User: The target is a ribosomal protein/NADH dehydrogenase domain-containing protein from Agaricomycetes.

Target sequence: MSSFAKALSPAVREIRILCCQTGHASAGARQFITTHYPTLKQHNPDLPILIRQAKGTPARIFARFERGQEKHIEVEGLSASDVGSKLAQLLNFS

Starting nanobody, numbered sequentially like the target: EVQLVESGGGLVQAGGSLRLFCAASGFTFSLLFMAWLRQAPGKRREWVAYIFFGQSPKYADSVRDRFTISRDNAKNTVSLQMNSLKPEDTAIYFCAAELEIDDTRDSFDVDVDHWGQGTQVTVSS

Co-folded model of the target and the binder:
Amino acid sequence: MSSFAKALSPAVREIRILCCQTGHASAGARQFITTHYPTLKQHNPDLPILIRQAKGTPARIFARFERGQEKHIEVEGLSASDVGSKLAQLLNFS
Amino acid sequence: EVQLVESGGGLVQAGGSLRLFCAASGFTFSLLFMAWLRQAPGKRREWVAYIFFGQSPKYADSVRDRFTISRDNAKNTVSLQMNSLKPEDTAIYFCAAELEIDDTRDSFDVDVDHWGQGTQVTVSS
Repeated sequence: MSSFAKALSPAVREIRILCCQTGHASAGARQFITTHYPTLKQHNPDLPILIRQAKGTPARIFARFERGQEKHIEVEGLSASDVGSKLAQLLNFS
Repeated sequence: EVQLVESGGGLVQAGGSLRLFCAASGFTFSLLFMAWLRQAPGKRREWVAYIFFGQSPKYADSVRDRFTISRDNAKNTVSLQMNSLKPEDTAIYFCAAELEIDDTRDSFDVDVDHWGQGTQVTVSS
């Protein structure tokens, strides 16, 4: 699966990723970021991608869309691959 | 707990070079926003350079083309190569880290949560 190897829809205006910097339940989210952030930024250089690490926070990803619409996914405990798949579904990305 | 320890400071003549090192510990996440800040005598702390995983390093105008920030993930260190040093580069240099990252900013906020004790750089004329 070519994960995020092309530009996202212009309707996507911001991605915010929350996770714990050390917790096991955030390991998949941290690995997803490490693996895919460079590609995401390469293909979407003007898209804000905000990463917040807070002790004990459950892993979540928010996407803001045009006209202020916001949606999120819960990714706590997921593998990096599953985080990627769930985010792709959220962003309607194939 | 995050700990940052700077080293490599010293006295150097104008035009000389110096390399600073920052050893980081207590991190389990490699996506740190790392920076060098400095504070000259009687002046406010200012940012010098920063590096974020997956992006090109950024520099303050006053040090652009003279300083190079680099990162060694295997050693968990960040370094600052300082060339063509001037007396105005005299300062205490601090290593800093952020746990909240906004990848659209052009500069580093000097009000950071994690920074070290600093290392003195003195440039004589």

All structures and changes in binding here come from prediction, not measurement.

What happens in the first step, with T28D and F29T in the binder's CDR1 and D103F in CDR3?

Expert: The modelled interface deteriorates, so the starting design remains the template. There, binder Thr28 hydrogen-bonds to the backbone of target Gln21, while Phe29 has no stable partner. Binder Asp103 forms a salt bridge with target Lys41 and hydrogen bonds with Tyr37 and the Ile49 backbone. Phenylalanine cannot supply that polar chemistry, but the variant cannot be placed reliably, and any of the three substitutions could be responsible.

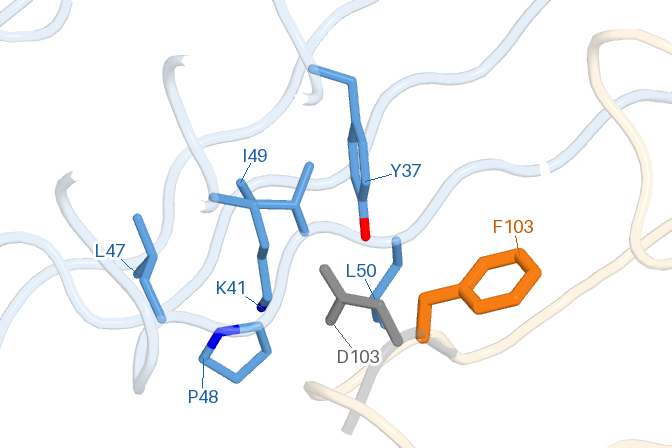
D103F beside target Tyr37, Lys41 and Ile49, with the old side chain gray, the new one orange and target residues blue. The close-ups each come from a single predicted structure, whose polar contacts are dashed; a bond that most other predictions lack is treated as absent in the text.

User: What about F29N with D103E?

Expert: Predicted affinity is lower, and the pair is dropped. Glutamate keeps the charge of binder Asp103 but adds a methylene, which might spoil the fit among target Tyr37, Lys41 and Ile49. That is tentative, since the binding geometry is uncertain and position 29 changes too.

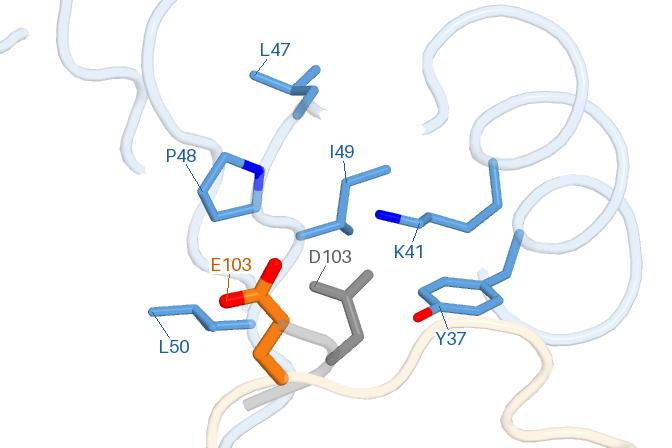
D103E with target Tyr37, Lys41 and Ile49.

User: And F29D alone?

Expert: This is predicted to be beneficial and becomes the template. Where binder Phe29 had no lasting contact, Asp29 forms a salt bridge with Arg30 on a target helix, a plausible source of the gain. The binder also shifts: its Glu1 pairs with target Lys55, its Val2 meets Thr22, and its Leu31 trades Ile33 for Gln21. Binder Thr28 loses its bond to Gln21, and Phe53 leaves target Pro38.

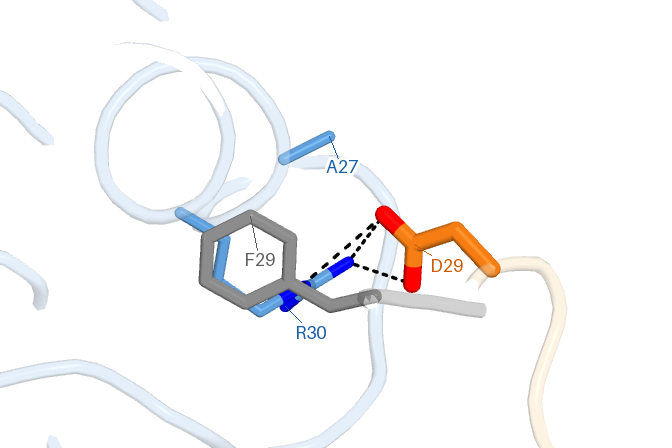
F29D near target Ala27 and Arg30, with the old binder laid onto the new pose.

User: How does F53I in CDR2 fare?

Expert: The modelled interaction gets much weaker, so the template keeps Phe53. Its ring rests against Thr34 on the target helix. A smaller, branched isoleucine may fail to supply that contact in this template's orientation, though there is no dependable structure of the variant to confirm it.

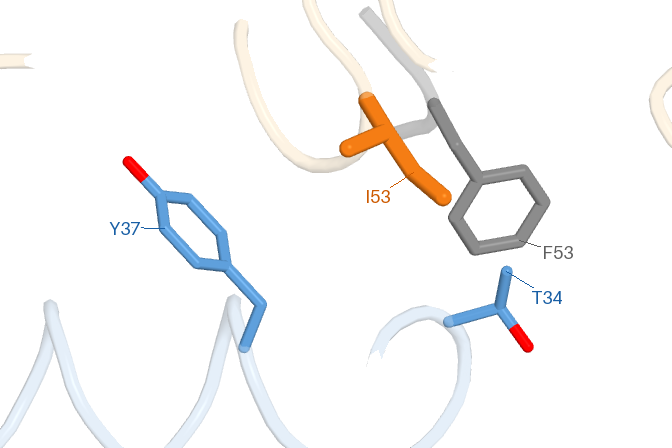
F53I beside target Thr34 and Tyr37.

User: What do L32A in CDR1 and I101V in CDR3 do?

Expert: The modelled interface improves, and both carry forward. Binder Leu32 lay against target Arg30 and Ile33, with a backbone hydrogen bond to Gln53; Ala32 only grazes Gln53. Binder Val101 keeps the backbone pairing with target strand residue Ile51 and now also nestles against it.

The pose moves again. Binder Leu31 takes over Arg30 and Ile33, and the backbone of binder Thr28 bonds to Gln53, while the Glu1 and Asp29 salt bridges and the Val2 contact disappear. The smaller side chains may let the loops settle differently, but neither can be credited alone.

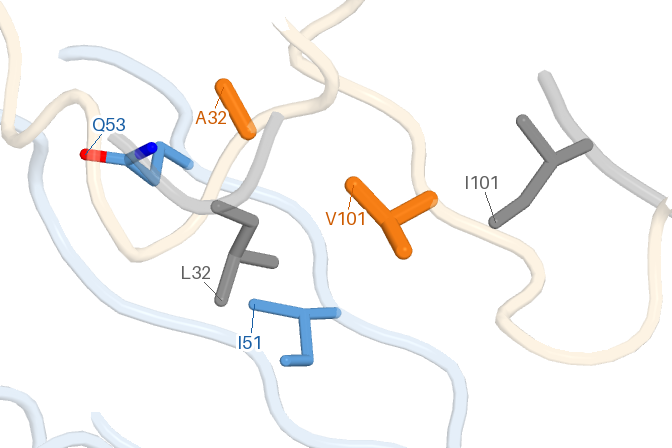
L32A and I101V with target Ile51 and Gln53, the old binder superimposed on the new pose.

User: Next come D29F and F33R in CDR1, together with F53I. What is the result?

Expert: Predicted affinity is higher, and all three enter the template. Binder positions 29 and 33 have no persistent target contact before or after. Binder Ile53 touches target Thr34 and Tyr37, where phenylalanine touched Thr34 and Pro38. Binder Gly26 and Thr28 gain hydrogen bonds to target Gln21, although packing is lost between binder Leu31 and target Gln53, and between binder Val101 and target Ile51.

F53I alone was strongly unfavorable in the earlier template, so its effect seems to depend on the pose or on the accompanying substitutions.

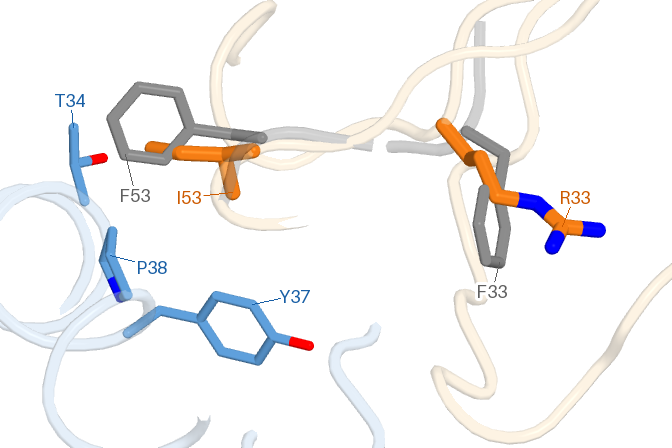
F53I and F33R, shown with target Thr34, Tyr37 and Pro38.

User: What about S30E, I53W and V101Y, one in each CDR?

Expert: This variant is less likely to bind, by the model, and is set aside. Binder Ser30 hydrogen-bonds to target Thr34, whereas Glu30 merely lies against it. Binder Trp53 adds target Pro38 to its contacts, and Tyr101 adds packing with target Ile51, yet binder Phe52 and Leu99 lose their packing with Ile51 and Gln53, respectively. The large rings may gain contact at their neighbors' expense.

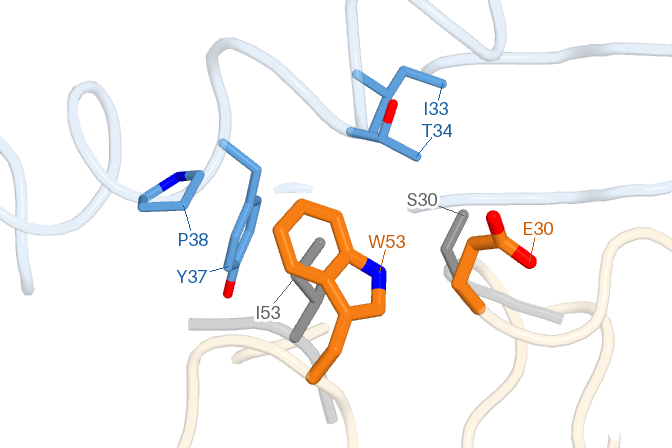
I53W and S30E along target Ile33, Thr34, Tyr37 and Pro38.

User: And A32T, I53A and L99K?

Expert: The modelled interface deteriorates sharply, leaving the template as it is. In CDR3, Leu99 fits against target Gln21 and Gln53; lysine retains only the backbone bond to Gln53. Binder Ala53 gives up target Thr34 and scarcely reaches Tyr37. The contacts of binder Phe27 with target Gln21 and binder Gln55 with target Tyr37 also go. Binder Thr32 gains a hydrogen bond to Gln53, apparently too little to offset the lost packing.

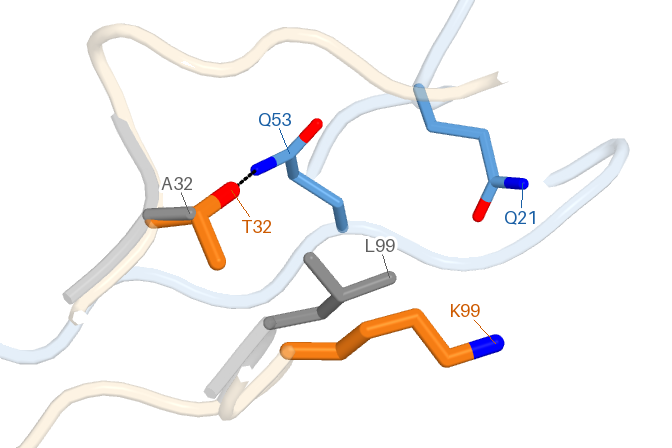
L99K and A32T near target Gln21 and Gln53.

User: What does L99Y do by itself?

Expert: It is predicted to be deleterious, so leucine stays. Binder Tyr99 preserves both the backbone bond and the packing with target Gln53, but loses Gln21, which also loses its hydrogen bond to binder Gly26. A long, flat ring seems to suit the space by these glutamines less well than a compact, branched chain.

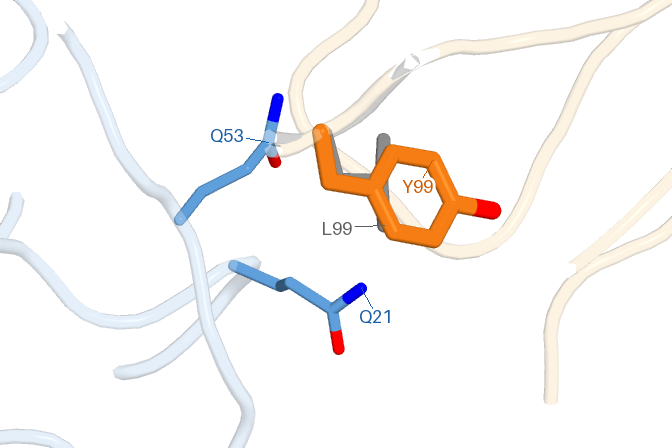
L99Y beside target Gln21 and Gln53.

User: And L99Q at the same position?

Expert: Predicted affinity is far lower, and the template is unchanged. Binder Gln99 makes a hydrogen bond to target Gln21 and keeps the backbone bond to Gln53, but leucine's packing against both is gone. Binder Leu31 also leaves target Thr34, and binder Gln55 releases Tyr37. This suggests that nonpolar shape matters here even though the partners are polar, since a new hydrogen bond must repay the cost of shedding water.

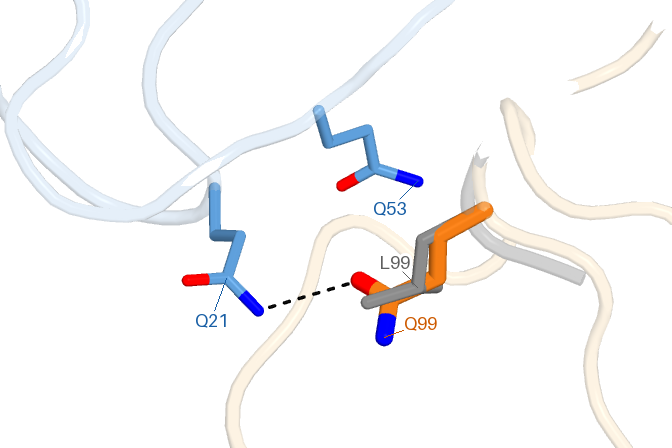
L99Q with target Gln21 and Gln53.

User: How does the step with G26T, L99D and D102V turn out?

Expert: The modelled interaction gets much weaker, and none is kept. Binder Asp99 holds the backbone bond to target Gln53 without leucine's packing, as lysine and glutamine did. Binder Thr26 just brushes target Thr22, where glycine's backbone bonded to Gln21, and nearby Thr28 loses its hydrogen bonds to target Gln21 and Arg30. Binder Val102 contacts target Leu50 as aspartate did, and binder Leu31 gains Gln53. The losses point toward positions 26 and 99 without separating them.

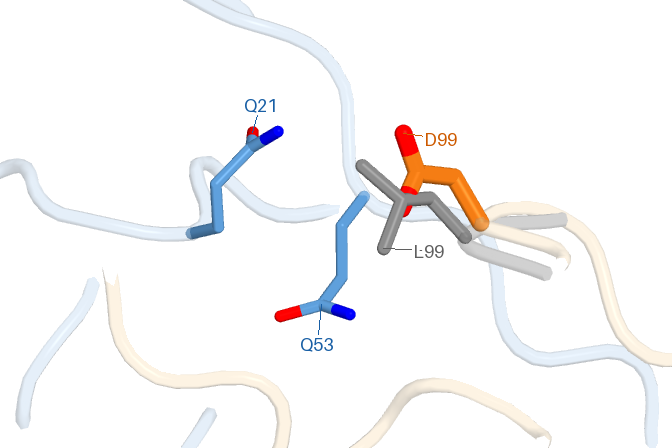
L99D next to target Gln21 and Gln53.

User: What happens with L31I in CDR1?

Expert: The design is more likely to bind, by the model, and becomes the template. Binder Leu31 touched target Arg30, Ile33 and Thr34, all helical. Ile31 keeps the first two and exchanges Thr34 for the strand residues Ile51 and Gln53. Moving the branch closer to the backbone apparently lets this side chain span helix and strand. Binder Phe27 also gains contact with target Gln53, and binder Ile53 with Pro38.

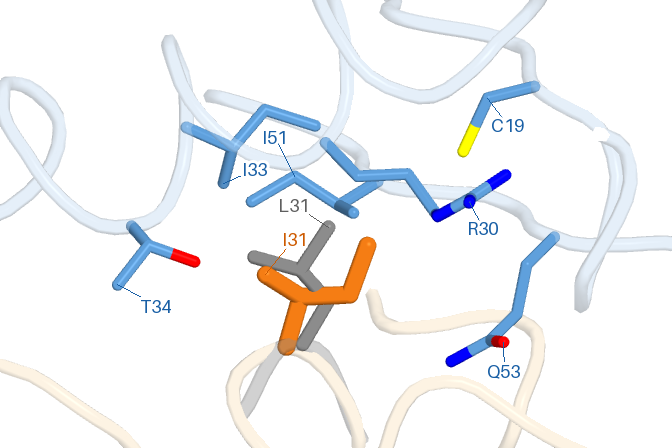
L31I among target Cys19, Arg30, Ile33, Thr34, Ile51 and Gln53.

User: And F27S in the same loop?

Expert: The modelled interface deteriorates, so binder Phe27 is retained. Its ring covers target Gln21 and Gln53, whereas serine offers a hydrogen bond to the Gln21 backbone. Binder Gly26 and Thr28 lose their own backbone bonds to Gln21, and Thr28 its bond to target Arg30. The ring may therefore help position its neighbors as well as burying surface.

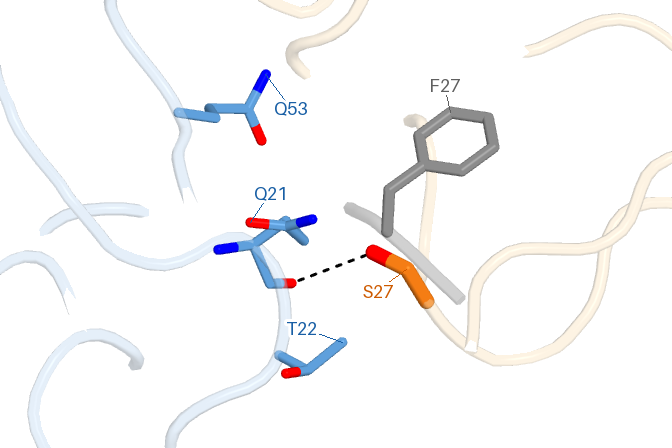
F27S near target Gln21, Thr22 and Gln53.

User: What about Q55G in CDR2 with V101Y and D109E in CDR3?

Expert: Together they are predicted to be strongly deleterious and are discarded. Glycine removes the hydrogen bond from binder Gln55 to target Tyr37, and binder Ile53 loses Thr34 and Pro38, suggesting a looser hold on the helix. Binder Tyr101 again keeps its backbone bond and adds packing with target Ile51, while position 109 has no regular contact in either form. Both variants containing Tyr101 fall behind, but neither isolates it.

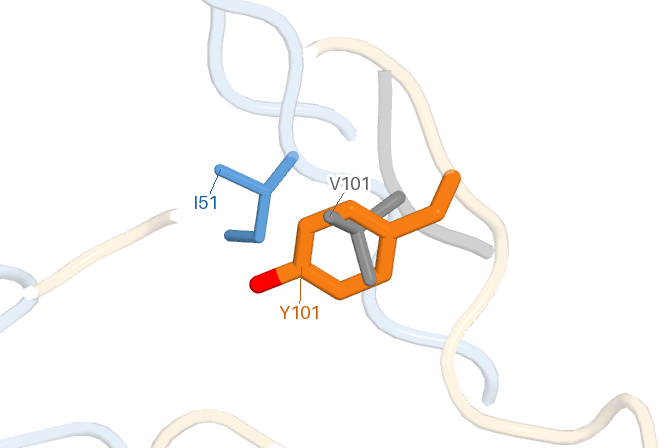
V101Y beside target Ile51.

User: What if S30I accompanies L99Y?

Expert: Predicted affinity is much lower, and the template stands. Binder Ile30 touches target Thr34 but lacks serine's hydrogen-bonding hydroxyl. Binder Tyr99 again loses target Gln21, as does Gly26, and binder Phe27 parts from target Gln53. The drop is larger than for L99Y alone, hinting that the hydroxyl matters, although that step used the template before L31I.

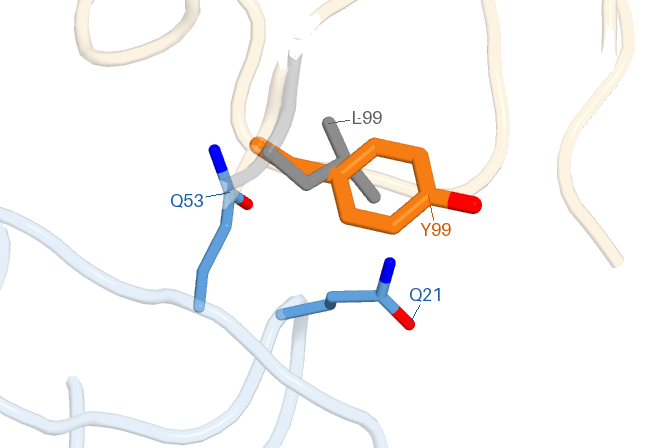
L99Y shown with target Gln21 and Gln53.

User: How does D103M fare?

Expert: The modelled interaction gets weaker, so binder Asp103 stays. Methionine makes only glancing contact with target Tyr37, giving up the Lys41 salt bridge and the hydrogen bonds to Tyr37 and Ile49. Binder Gln55 loses its bond to Tyr37 too. This single substitution suggests that the site prefers a short carboxylate, consistent with the earlier phenylalanine and glutamate variants.

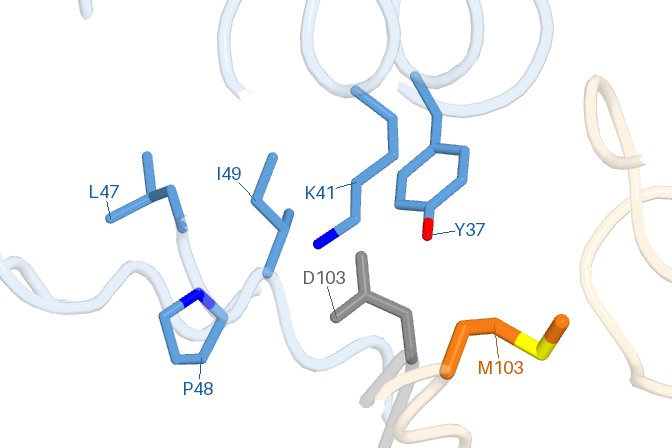
D103M with target Tyr37, Lys41 and Ile49.

User: Which design comes out best overall?

Expert: It is the template established by L31I, whose predicted affinity is far higher than that of the start. It carries L31I, L32A, F33R, F53I and I101V, with position 29 back to phenylalanine, and its interface is modelled with confidence.

Final sequence: EVQLVESGGGLVQAGGSLRLFCAASGFTFSIARMAWLRQAPGKRREWVAYIFIGQSPKYADSVRDRFTISRDNAKNTVSLQMNSLKPEDTAIYFCAAELEVDDTRDSFDVDVDHWGQGTQVTVSS

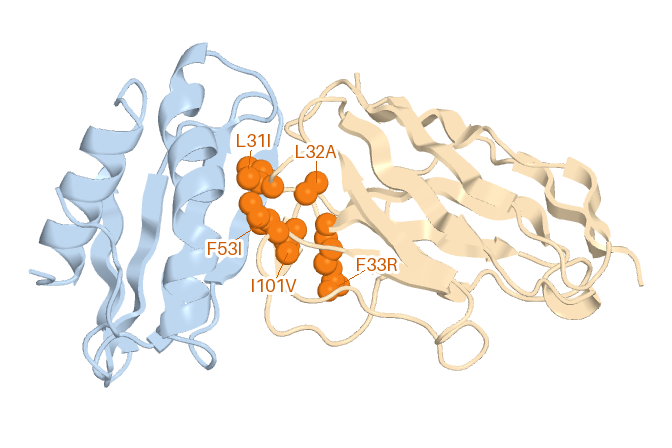
The final complex, with the target pale blue, the binder pale orange and side chains that differ from the start as orange spheres.

User: What does this target want from a binder?

Expert: The predictions favor a CDR3 running along the target's strand, with the backbones of binder Leu99, Val101 and Asp103 bonded to target Gln53, Ile51 and Ile49. Leucine is preferred at 99 for packing against target Gln21 and Gln53, and aspartate at 103 for engaging Lys41 and Tyr37. Binder Glu100, Asp102 and Thr104 add contacts with target Arg52, Leu50 and Pro48.

In CDR1, they favor an aromatic Phe27 and a branched, nonpolar Ile31 spanning helix and strand, with Gly26, Thr28 and Ser30 supplying hydrogen bonds to target Gln21, Arg30 and Thr34. In CDR2, nonpolar Phe52 and Ile53 and hydrogen-bonding Gln55 gather around target Tyr37. Support for binder Ala32, Arg33, Ile53 and Val101 comes only from combined substitutions.

The predictions disfavor polar, charged or aromatic replacements for Leu99, the loss of Asp103 and, less certainly, tryptophan at 53 or tyrosine at 101. At binder positions 27 and 99 especially, they argue against trading well-fitted nonpolar packing for a new hydrogen bond.